Scientist: How does a binder grip a surface crowded with acidic side chains, with nonpolar patches lying between them? That is the problem posed by this site on the UPF0149 protein CGSHiGG_07585 from Haemophilus influenzae.

The target sequence is: MLISHSDLNQQLKSAGIGFNATELHGFLSGLLCGGLKDQSWLPLLYQFSNDNHAYPTGLVQPVTELYEKISQTLSDVEGFTFELGLTEDENVFAQADSLSDWANQFLLGLGLAQPKLAKEKGEIGEAVDDLQDICQLGYDEDDNEEELAEALEEIIEYVRTIAMLFYSHFNEEEIESKPVLH

The starting minibinder, 92 residues long, is: MIEKAKEYLKEYKNYKIKYRVYYQARSDVYIVRVEIFDDDDDDDNILYFVFIFDKDGNLLAQKKDKNQTIKEFISFVYRFYRRRFLRRIFRQ

In silico complex, binder last:
């Protein structure tokens, strides 16, 4: 059973893990979108979120289930159902901060899987640049909240699509073997 | 939205056509993938269309391909959202 975002966030905090649930989701998604498919995702997670210490036994299983779910969702590209693991807080500023947190850890994971990411051109390079801009977007609290919420929804859809673009690019062999849509 | 897509597919009305609709709740748009088949079983697909409509059925974007892969579909959707993203970040 997949752990809820809220429960995962609480377990990570209780264990002193350096990622919250959003950051964890972003990091794992970045690794997968960058083409990392072996068991090294777990040592990398420990290295960047827990000073190279393993997670408590009770936390490893739900984190592994999350990783497998993200992998399954991304690999089913025809489903077009991949979602970011953002905060459940409906406050628009909390959502914006959550998106920035997600994007930062996604870029970290992606760069670990693709060490030459900075040299990518075309759509990949554009998407990397846009993600970096999204990480740095500031929201003025004087902004009209309705307009800000609409903009945020559009940006989240764009980031969701960027993740799938990266997955399709860096996992091309797997994608080419899938059946044609019928 | 399939009925809206049909308005752009009138010349293919006698072909076998398969639709797949994706509702994007956050942006309130519908993405419609279309596959058009020859009646001959040896010719699986002859054309692909992708349409993107707003909630009112107005066409926002379209693409026609002979050989649309899943990667090309994702790239088209990426371009659609990138244009909207760029318009938002360069507005006052």

Colleague: The structures and binding effects here all come from computation, not measurement. The binder meets the target with its first strand, the following loop and its second helix. Each round mutates the best binder so far, the parent.

Scientist: What happens with Tyr81 to Met, in that helix?

Colleague: Tyr81 rests against target Glu157 and Tyr158. The mutant ranks lower. Met keeps Glu157 but trades Tyr158 for Thr161, and the binder's first strand loses hydrogen bonds. The ring may help seat the helix and strand together.

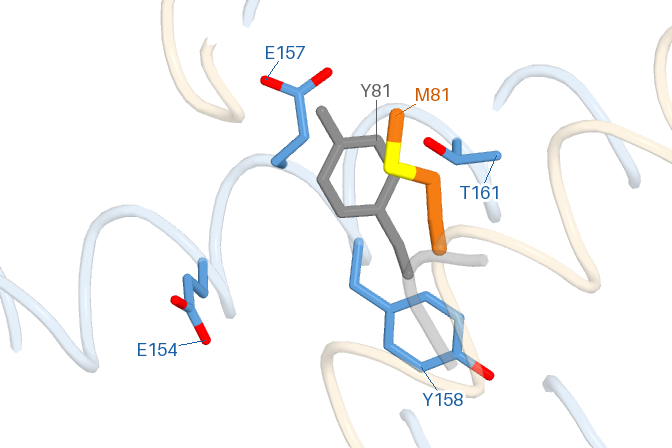
Tyr81 to Met, with the old side chain gray, the new one orange, and target Glu157, Tyr158 and Thr161 blue. Dashes in these pictures mark polar contacts in a single prediction; the description keeps to bonds found in a majority of the models.

Scientist: And Arg20 to Lys, Gln24 to Lys and Tyr78 to Phe together?

Colleague: On the strand, Arg20 pairs with target Glu78, while Gln24 touches Phe80 and hydrogen-bonds to Arg160. On the helix, Tyr78 lies among target Ala127, Tyr158, Ile162 and Leu165, hydrogen-bonding to Glu126 and the Glu123 backbone. The ranking hardly moves, so the parent stays. Lys20 keeps the salt bridge, Phe78 loses the hydrogen bonds, and Lys24 pairs with target Glu157 but sits near positive Arg160. Gains and losses may cancel.

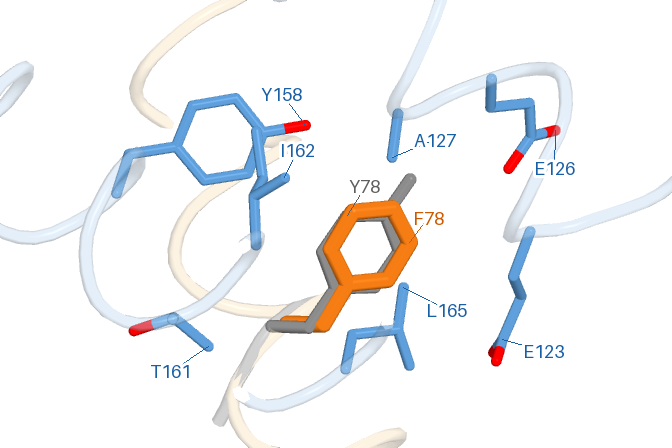
Tyr78 to Phe beside target Glu123, Glu126 and Tyr158.

Scientist: What about Arg84 to Trp with Arg88 to His?

Colleague: Both are helix residues: Arg84 forms a salt bridge with target Glu154, and Arg88 lies along Glu150, Ala151 and Glu154. Predicted affinity decreases. Trp84 touches Glu154 and His88 hydrogen-bonds to it, but the bridge is gone. Removing positive charge beside this acidic patch is the likely cost.

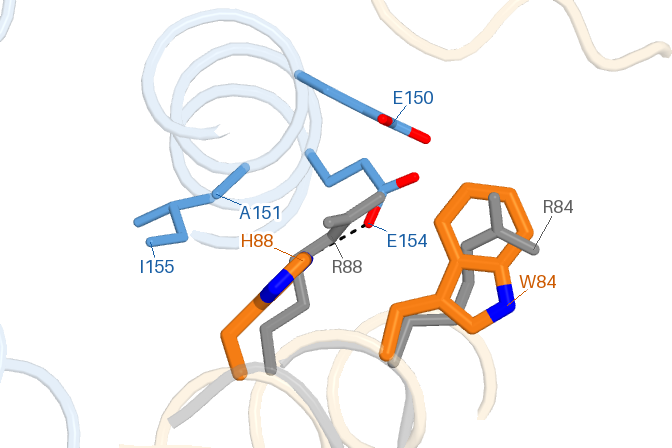
Arg84 to Trp and Arg88 to His near target Glu150, Ala151 and Glu154.

Scientist: In the loop, how does Arg26 to Tyr fare?

Colleague: Arg26 contacts target Glu153, Ile156 and Glu157, with a salt bridge to Glu153. The mutant ties with the parent. Tyr covers the same residues without the bridge, suggesting that this charge is dispensable.

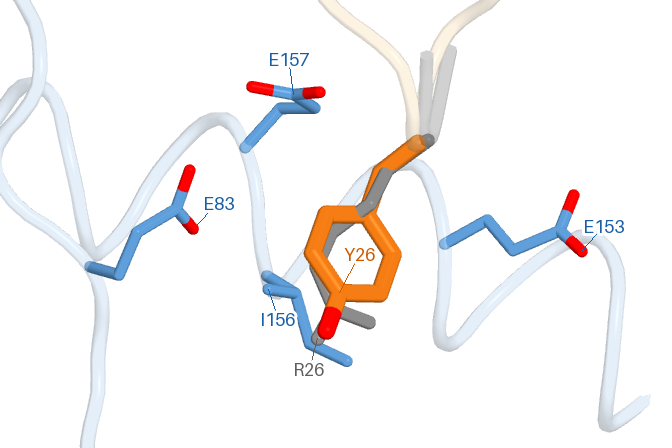
Arg26 to Tyr beside target Glu153, Ile156 and Glu157.

Scientist: What does Tyr78 to Phe do alone?

Colleague: Tyr78 has its ring in that largely nonpolar pocket and its hydroxyl bonded to target Glu123 and Glu126. The mutant outperforms in silico and becomes the parent. Phe keeps the ring contacts without the hydrogen bonds. Those bonds may not repay the cost of stripping water from the hydroxyl, and the earlier lysine mutations probably masked the gain.

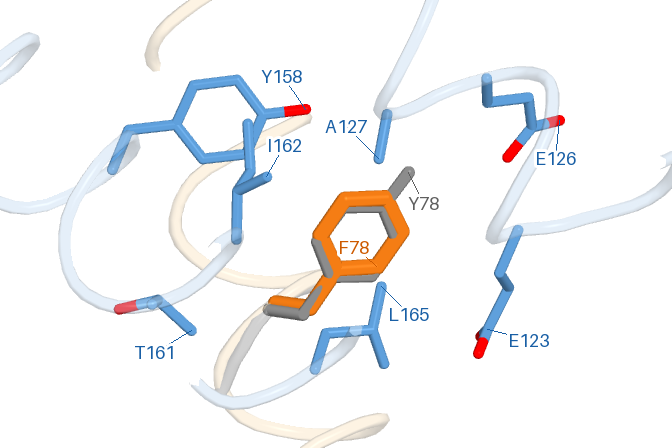
Tyr78 to Phe among target Ala127, Tyr158, Ile162 and Leu165.

Scientist: On that parent, what about Arg26 to His?

Colleague: Arg26 still pairs with target Glu153 and touches Ile156 and Glu157. Predicted affinity is essentially unchanged, and the parent stays. His keeps those neighbors and hydrogen-bonds to target Glu83 and Glu153, apparently an even exchange for the salt bridge.

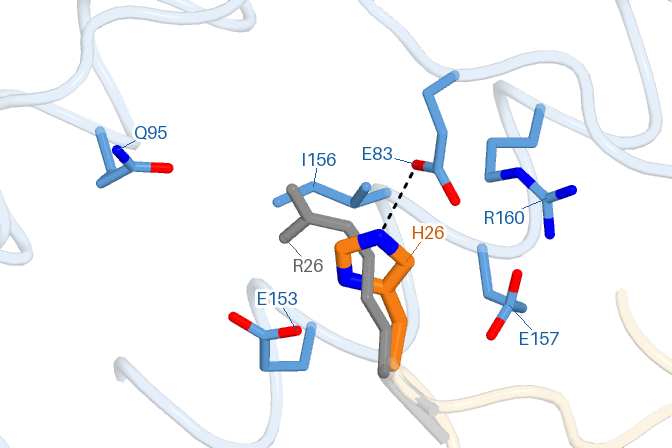
Arg26 to His near target Glu83, Glu153 and Glu157.

Scientist: And Leu86 to Arg?

Colleague: Leu86, on the helix, has no lasting contact with the target. This round is a draw. Arg forms salt bridges with target Asp130 and Asp133, while binder Arg82 loses its bridge to Glu126. That trade, or competition from water, may explain why the new pairs add nothing.

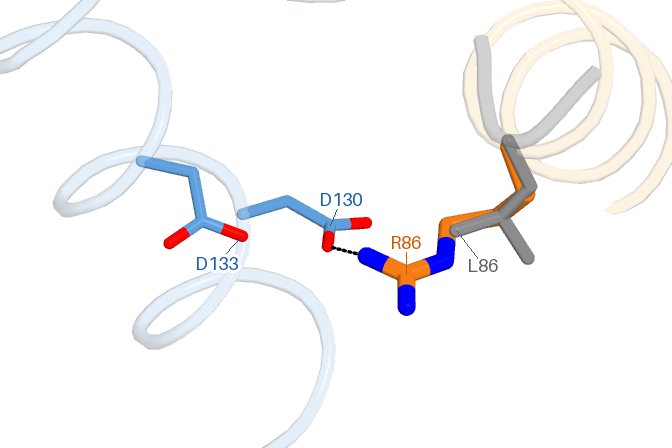
Leu86 to Arg beside target Asp130 and Asp133.

Scientist: What comes of Tyr48 to Trp, Lys71 to Tyr and Ser75 to Ala?

Colleague: Tyr48, on the third strand, does not engage the target. On the helix, Lys71 touches target Ser168 and pairs with Glu172, and Ser75 hydrogen-bonds to Glu123. The combination comes out ahead in the prediction, and all three carry forward. Tyr71 lies against target Leu165, Ser168 and His169 and takes over the bond to Glu123. Ala75 only grazes the target, and Trp48 stays unengaged. The new ring contacts are a plausible cause, but no mutation is isolated.

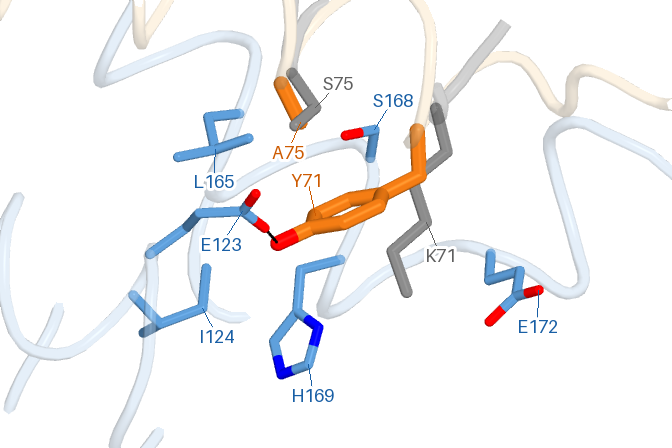
Lys71 to Tyr and Ser75 to Ala near target Glu123, Leu165, His169 and Glu172.

Scientist: How about Arg26 to Val, Arg82 to Lys and Arg88 to Tyr?

Colleague: Each arginine forms salt bridges with the target: Arg26 with Glu153, the helix's Arg82 with Glu126 and Asp130, and Arg88 with Glu154. This design underperforms in silico. Val26 and Tyr88 still touch the target, but of those bridges only Lys82 to Asp130 survives. Lost charge pairing probably hurts, though the blame cannot be divided.

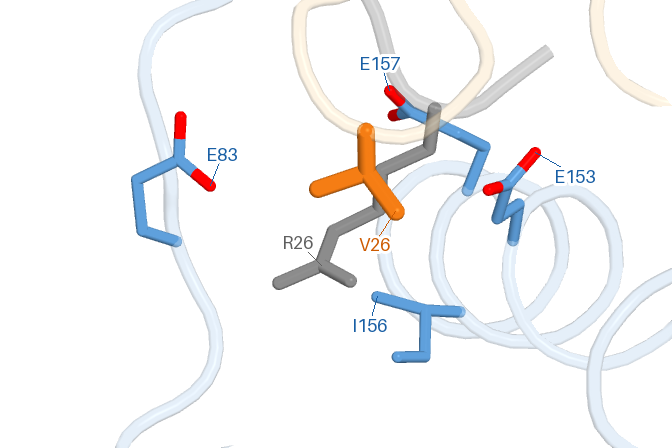
Arg26 to Val beside target Glu153, Ile156 and Glu157.

Scientist: And Ala75 to Asp?

Colleague: Ala75 lightly brushes target Glu123 and Leu165. The mutant ranks level with the parent. Asp sits near the like charge of Glu123, so the contacts do not readily explain why it is tolerated.

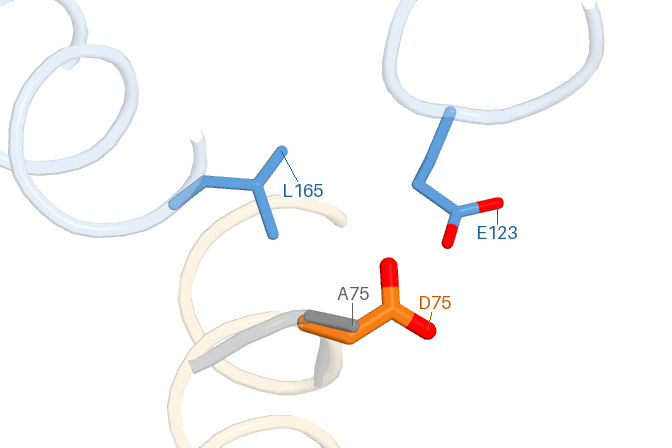
Ala75 to Asp near target Glu123 and Leu165.

Scientist: What follows from Arg20 to Asn with Arg26 to Asn?

Colleague: These arginines pair with target Glu78 and Glu153, respectively. The double mutant ranks worse. Asn20 loses hold of the target, while Asn26 hydrogen-bonds to Glu157 but leaves Ile156. Since position 26 tolerates losing its charge, I suspect the lost Glu78 bridge, although the smaller loop side chain may also matter.

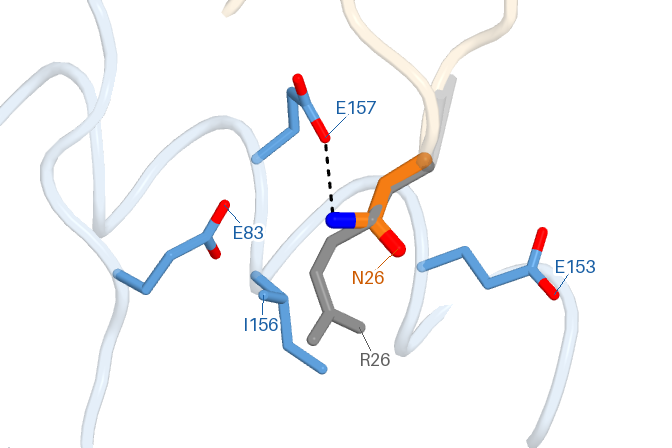
Arg26 to Asn beside target Glu153, Ile156 and Glu157.

Scientist: And Gln24 to Leu with Arg26 to His?

Colleague: Gln24 touches target Phe80 and bonds to Arg160, and Arg26 has its bridge to Glu153. Predicted affinity increases slightly, making this the parent. Leu24 contacts target Phe80 and Glu157, while His26 hydrogen-bonds to Glu83, Glu153 and, through its backbone, Glu157. His alone makes no difference on an earlier parent, so the small gain may come from nonpolar Leu beside Phe80.

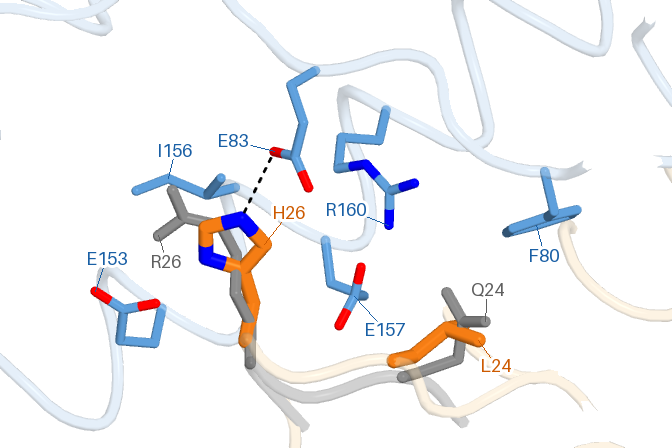
Gln24 to Leu and Arg26 to His near target Phe80, Glu83, Glu153 and Glu157.

Scientist: What does Phe78 to Val do?

Colleague: Phe78 touches target Glu123, Ala127, Tyr158, Ile162 and Leu165. The two designs rank alike, and Phe stays. Val reaches only target Thr161 and Leu165. Perhaps being nonpolar matters more here than filling the pocket, which also fits the gain from removing the hydroxyl.

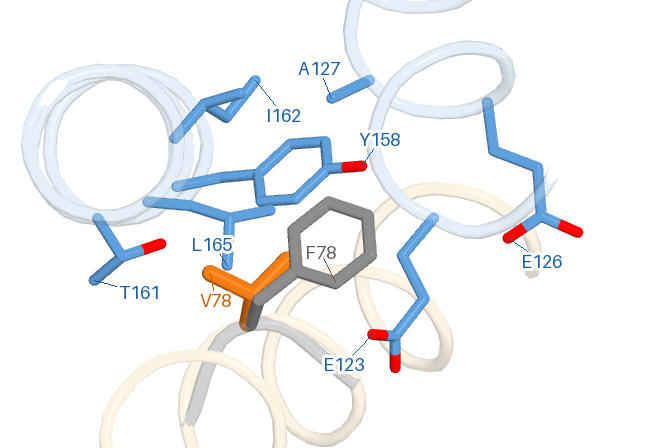
Phe78 to Val among target Tyr158, Thr161, Ile162 and Leu165.

Scientist: What about Ser27 to Phe, Tyr71 to Lys and Arg88 to Tyr?

Colleague: The loop's Ser27 hydrogen-bonds to target Glu157, Tyr71 bonds to Glu123 and covers Leu165, and Arg88 touches Ala151. The mutant comes out far behind in the prediction. Phe27 leaves Glu157 for target Glu154, which Tyr88 also meets, and Lys71 regains Glu172 but loses Glu123 and Leu165. Binder Leu24 loses its contacts too. A bulky Phe may displace the loop and strand, but any of the three could contribute.

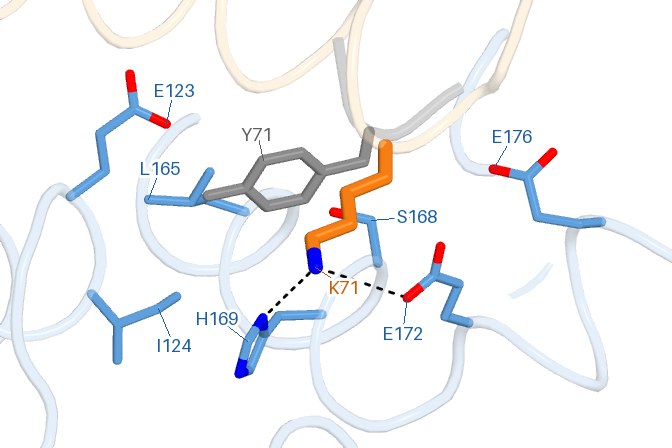
Tyr71 to Lys near target Glu123, Leu165, His169 and Glu172.

Scientist: And Lys18 to Tyr?

Colleague: Lys18, on the first strand, makes no persistent contact with the target. Predicted affinity holds steady. Tyr makes none either, which probably explains the indifference.

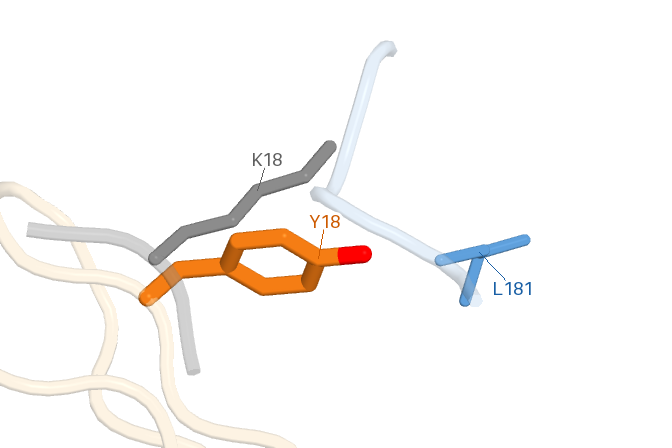
Lys18 to Tyr with target Leu181.

Scientist: How does Arg82 to Val fare?

Colleague: Arg82 lies against target Tyr158 and bridges both Glu126 and Asp130. Predicted affinity decreases sharply. The mutant cannot be placed reliably on the target, so its contacts are uncertain. Short, uncharged Val could not replace those bridges, suggesting that Arg82 anchors the helix.

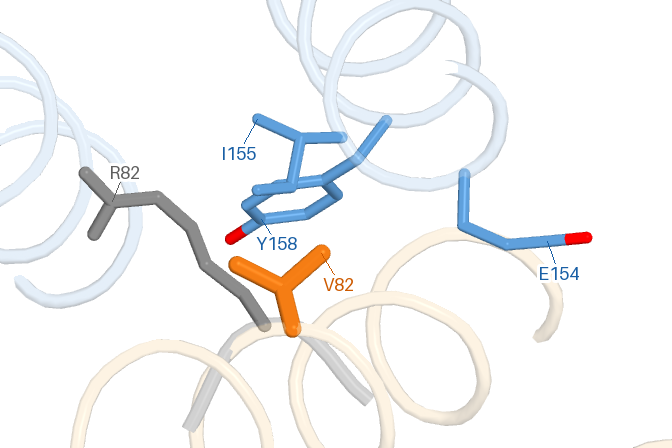
Arg82 to Val, with the old binder laid onto the new pose and target Glu154, Ile155 and Tyr158 drawn.

Scientist: What about His26 to Arg?

Colleague: His26 hydrogen-bonds to target Glu83, Glu153 and Glu157. The ranking barely shifts, so His stays. Arg forms salt bridges with Glu83 and Glu153 but approaches the target's positive Arg160, which may offset them.

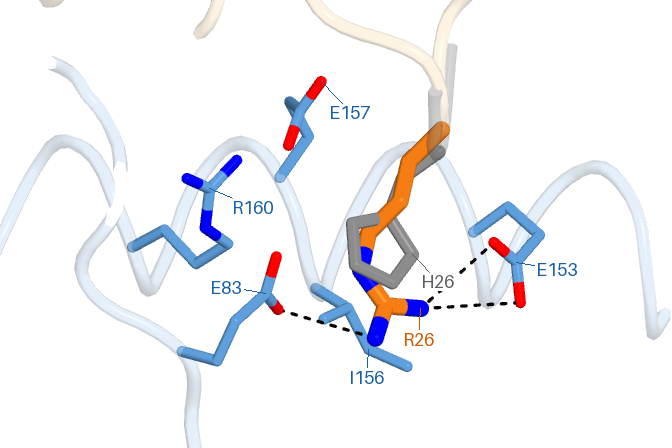
His26 to Arg near target Glu83, Glu153 and Arg160.

Scientist: Which design is best overall?

Colleague: It carries Gln24 to Leu, Arg26 to His, Tyr48 to Trp, Lys71 to Tyr, Ser75 to Ala and Tyr78 to Phe. It ranks far higher than the start, and its interface is predicted with confidence.

Its sequence is: MIEKAKEYLKEYKNYKIKYRVYYLAHSDVYIVRVEIFDDDDDDDNILWFVFIFDKDGNLLAQKKDKNQTIYEFIAFVFRFYRRRFLRRIFRQ

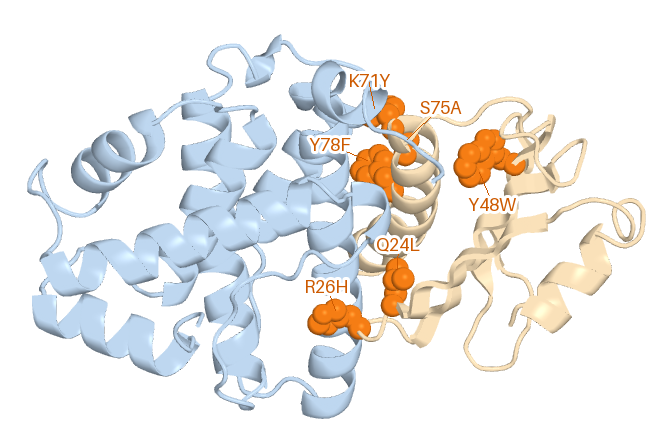
The whole final complex, with the target pale blue, the binder pale orange and side chains that differ from the start as orange spheres.

Scientist: So what does this target want from a binder?

Colleague: The predictions favor a nonpolar center bordered by well-placed positive charges. Binder Tyr22, Leu24, Phe73, Ile74 and Val77 gather around target Phe80, and binder Phe85 covers Ile134 and Ile155, though of these only position 24 is varied. Binder position 78 prefers Phe to Tyr and also accepts Val. Tyr is favored over Met at 81, and Tyr71 appears useful, on evidence from combined mutations only.

Among the binder's charges, Arg82 facing target Glu126 and Asp130 has the clearest support, while combinations that remove Arg20, Arg84 or Arg88 without replacing the charge also fall behind. In the loop, position 26 accepts Arg, His or Tyr, and small, polar Ser27 seems suited to target Glu157.

The predictions argue against putting a short, uncharged residue at 82, stripping several arginines at once and, more tentatively, adding bulk at 27. They also warn against assuming that more polar contacts help: new salt bridges at 86 bring no predicted gain, and position 78 does better without its hydrogen bonds.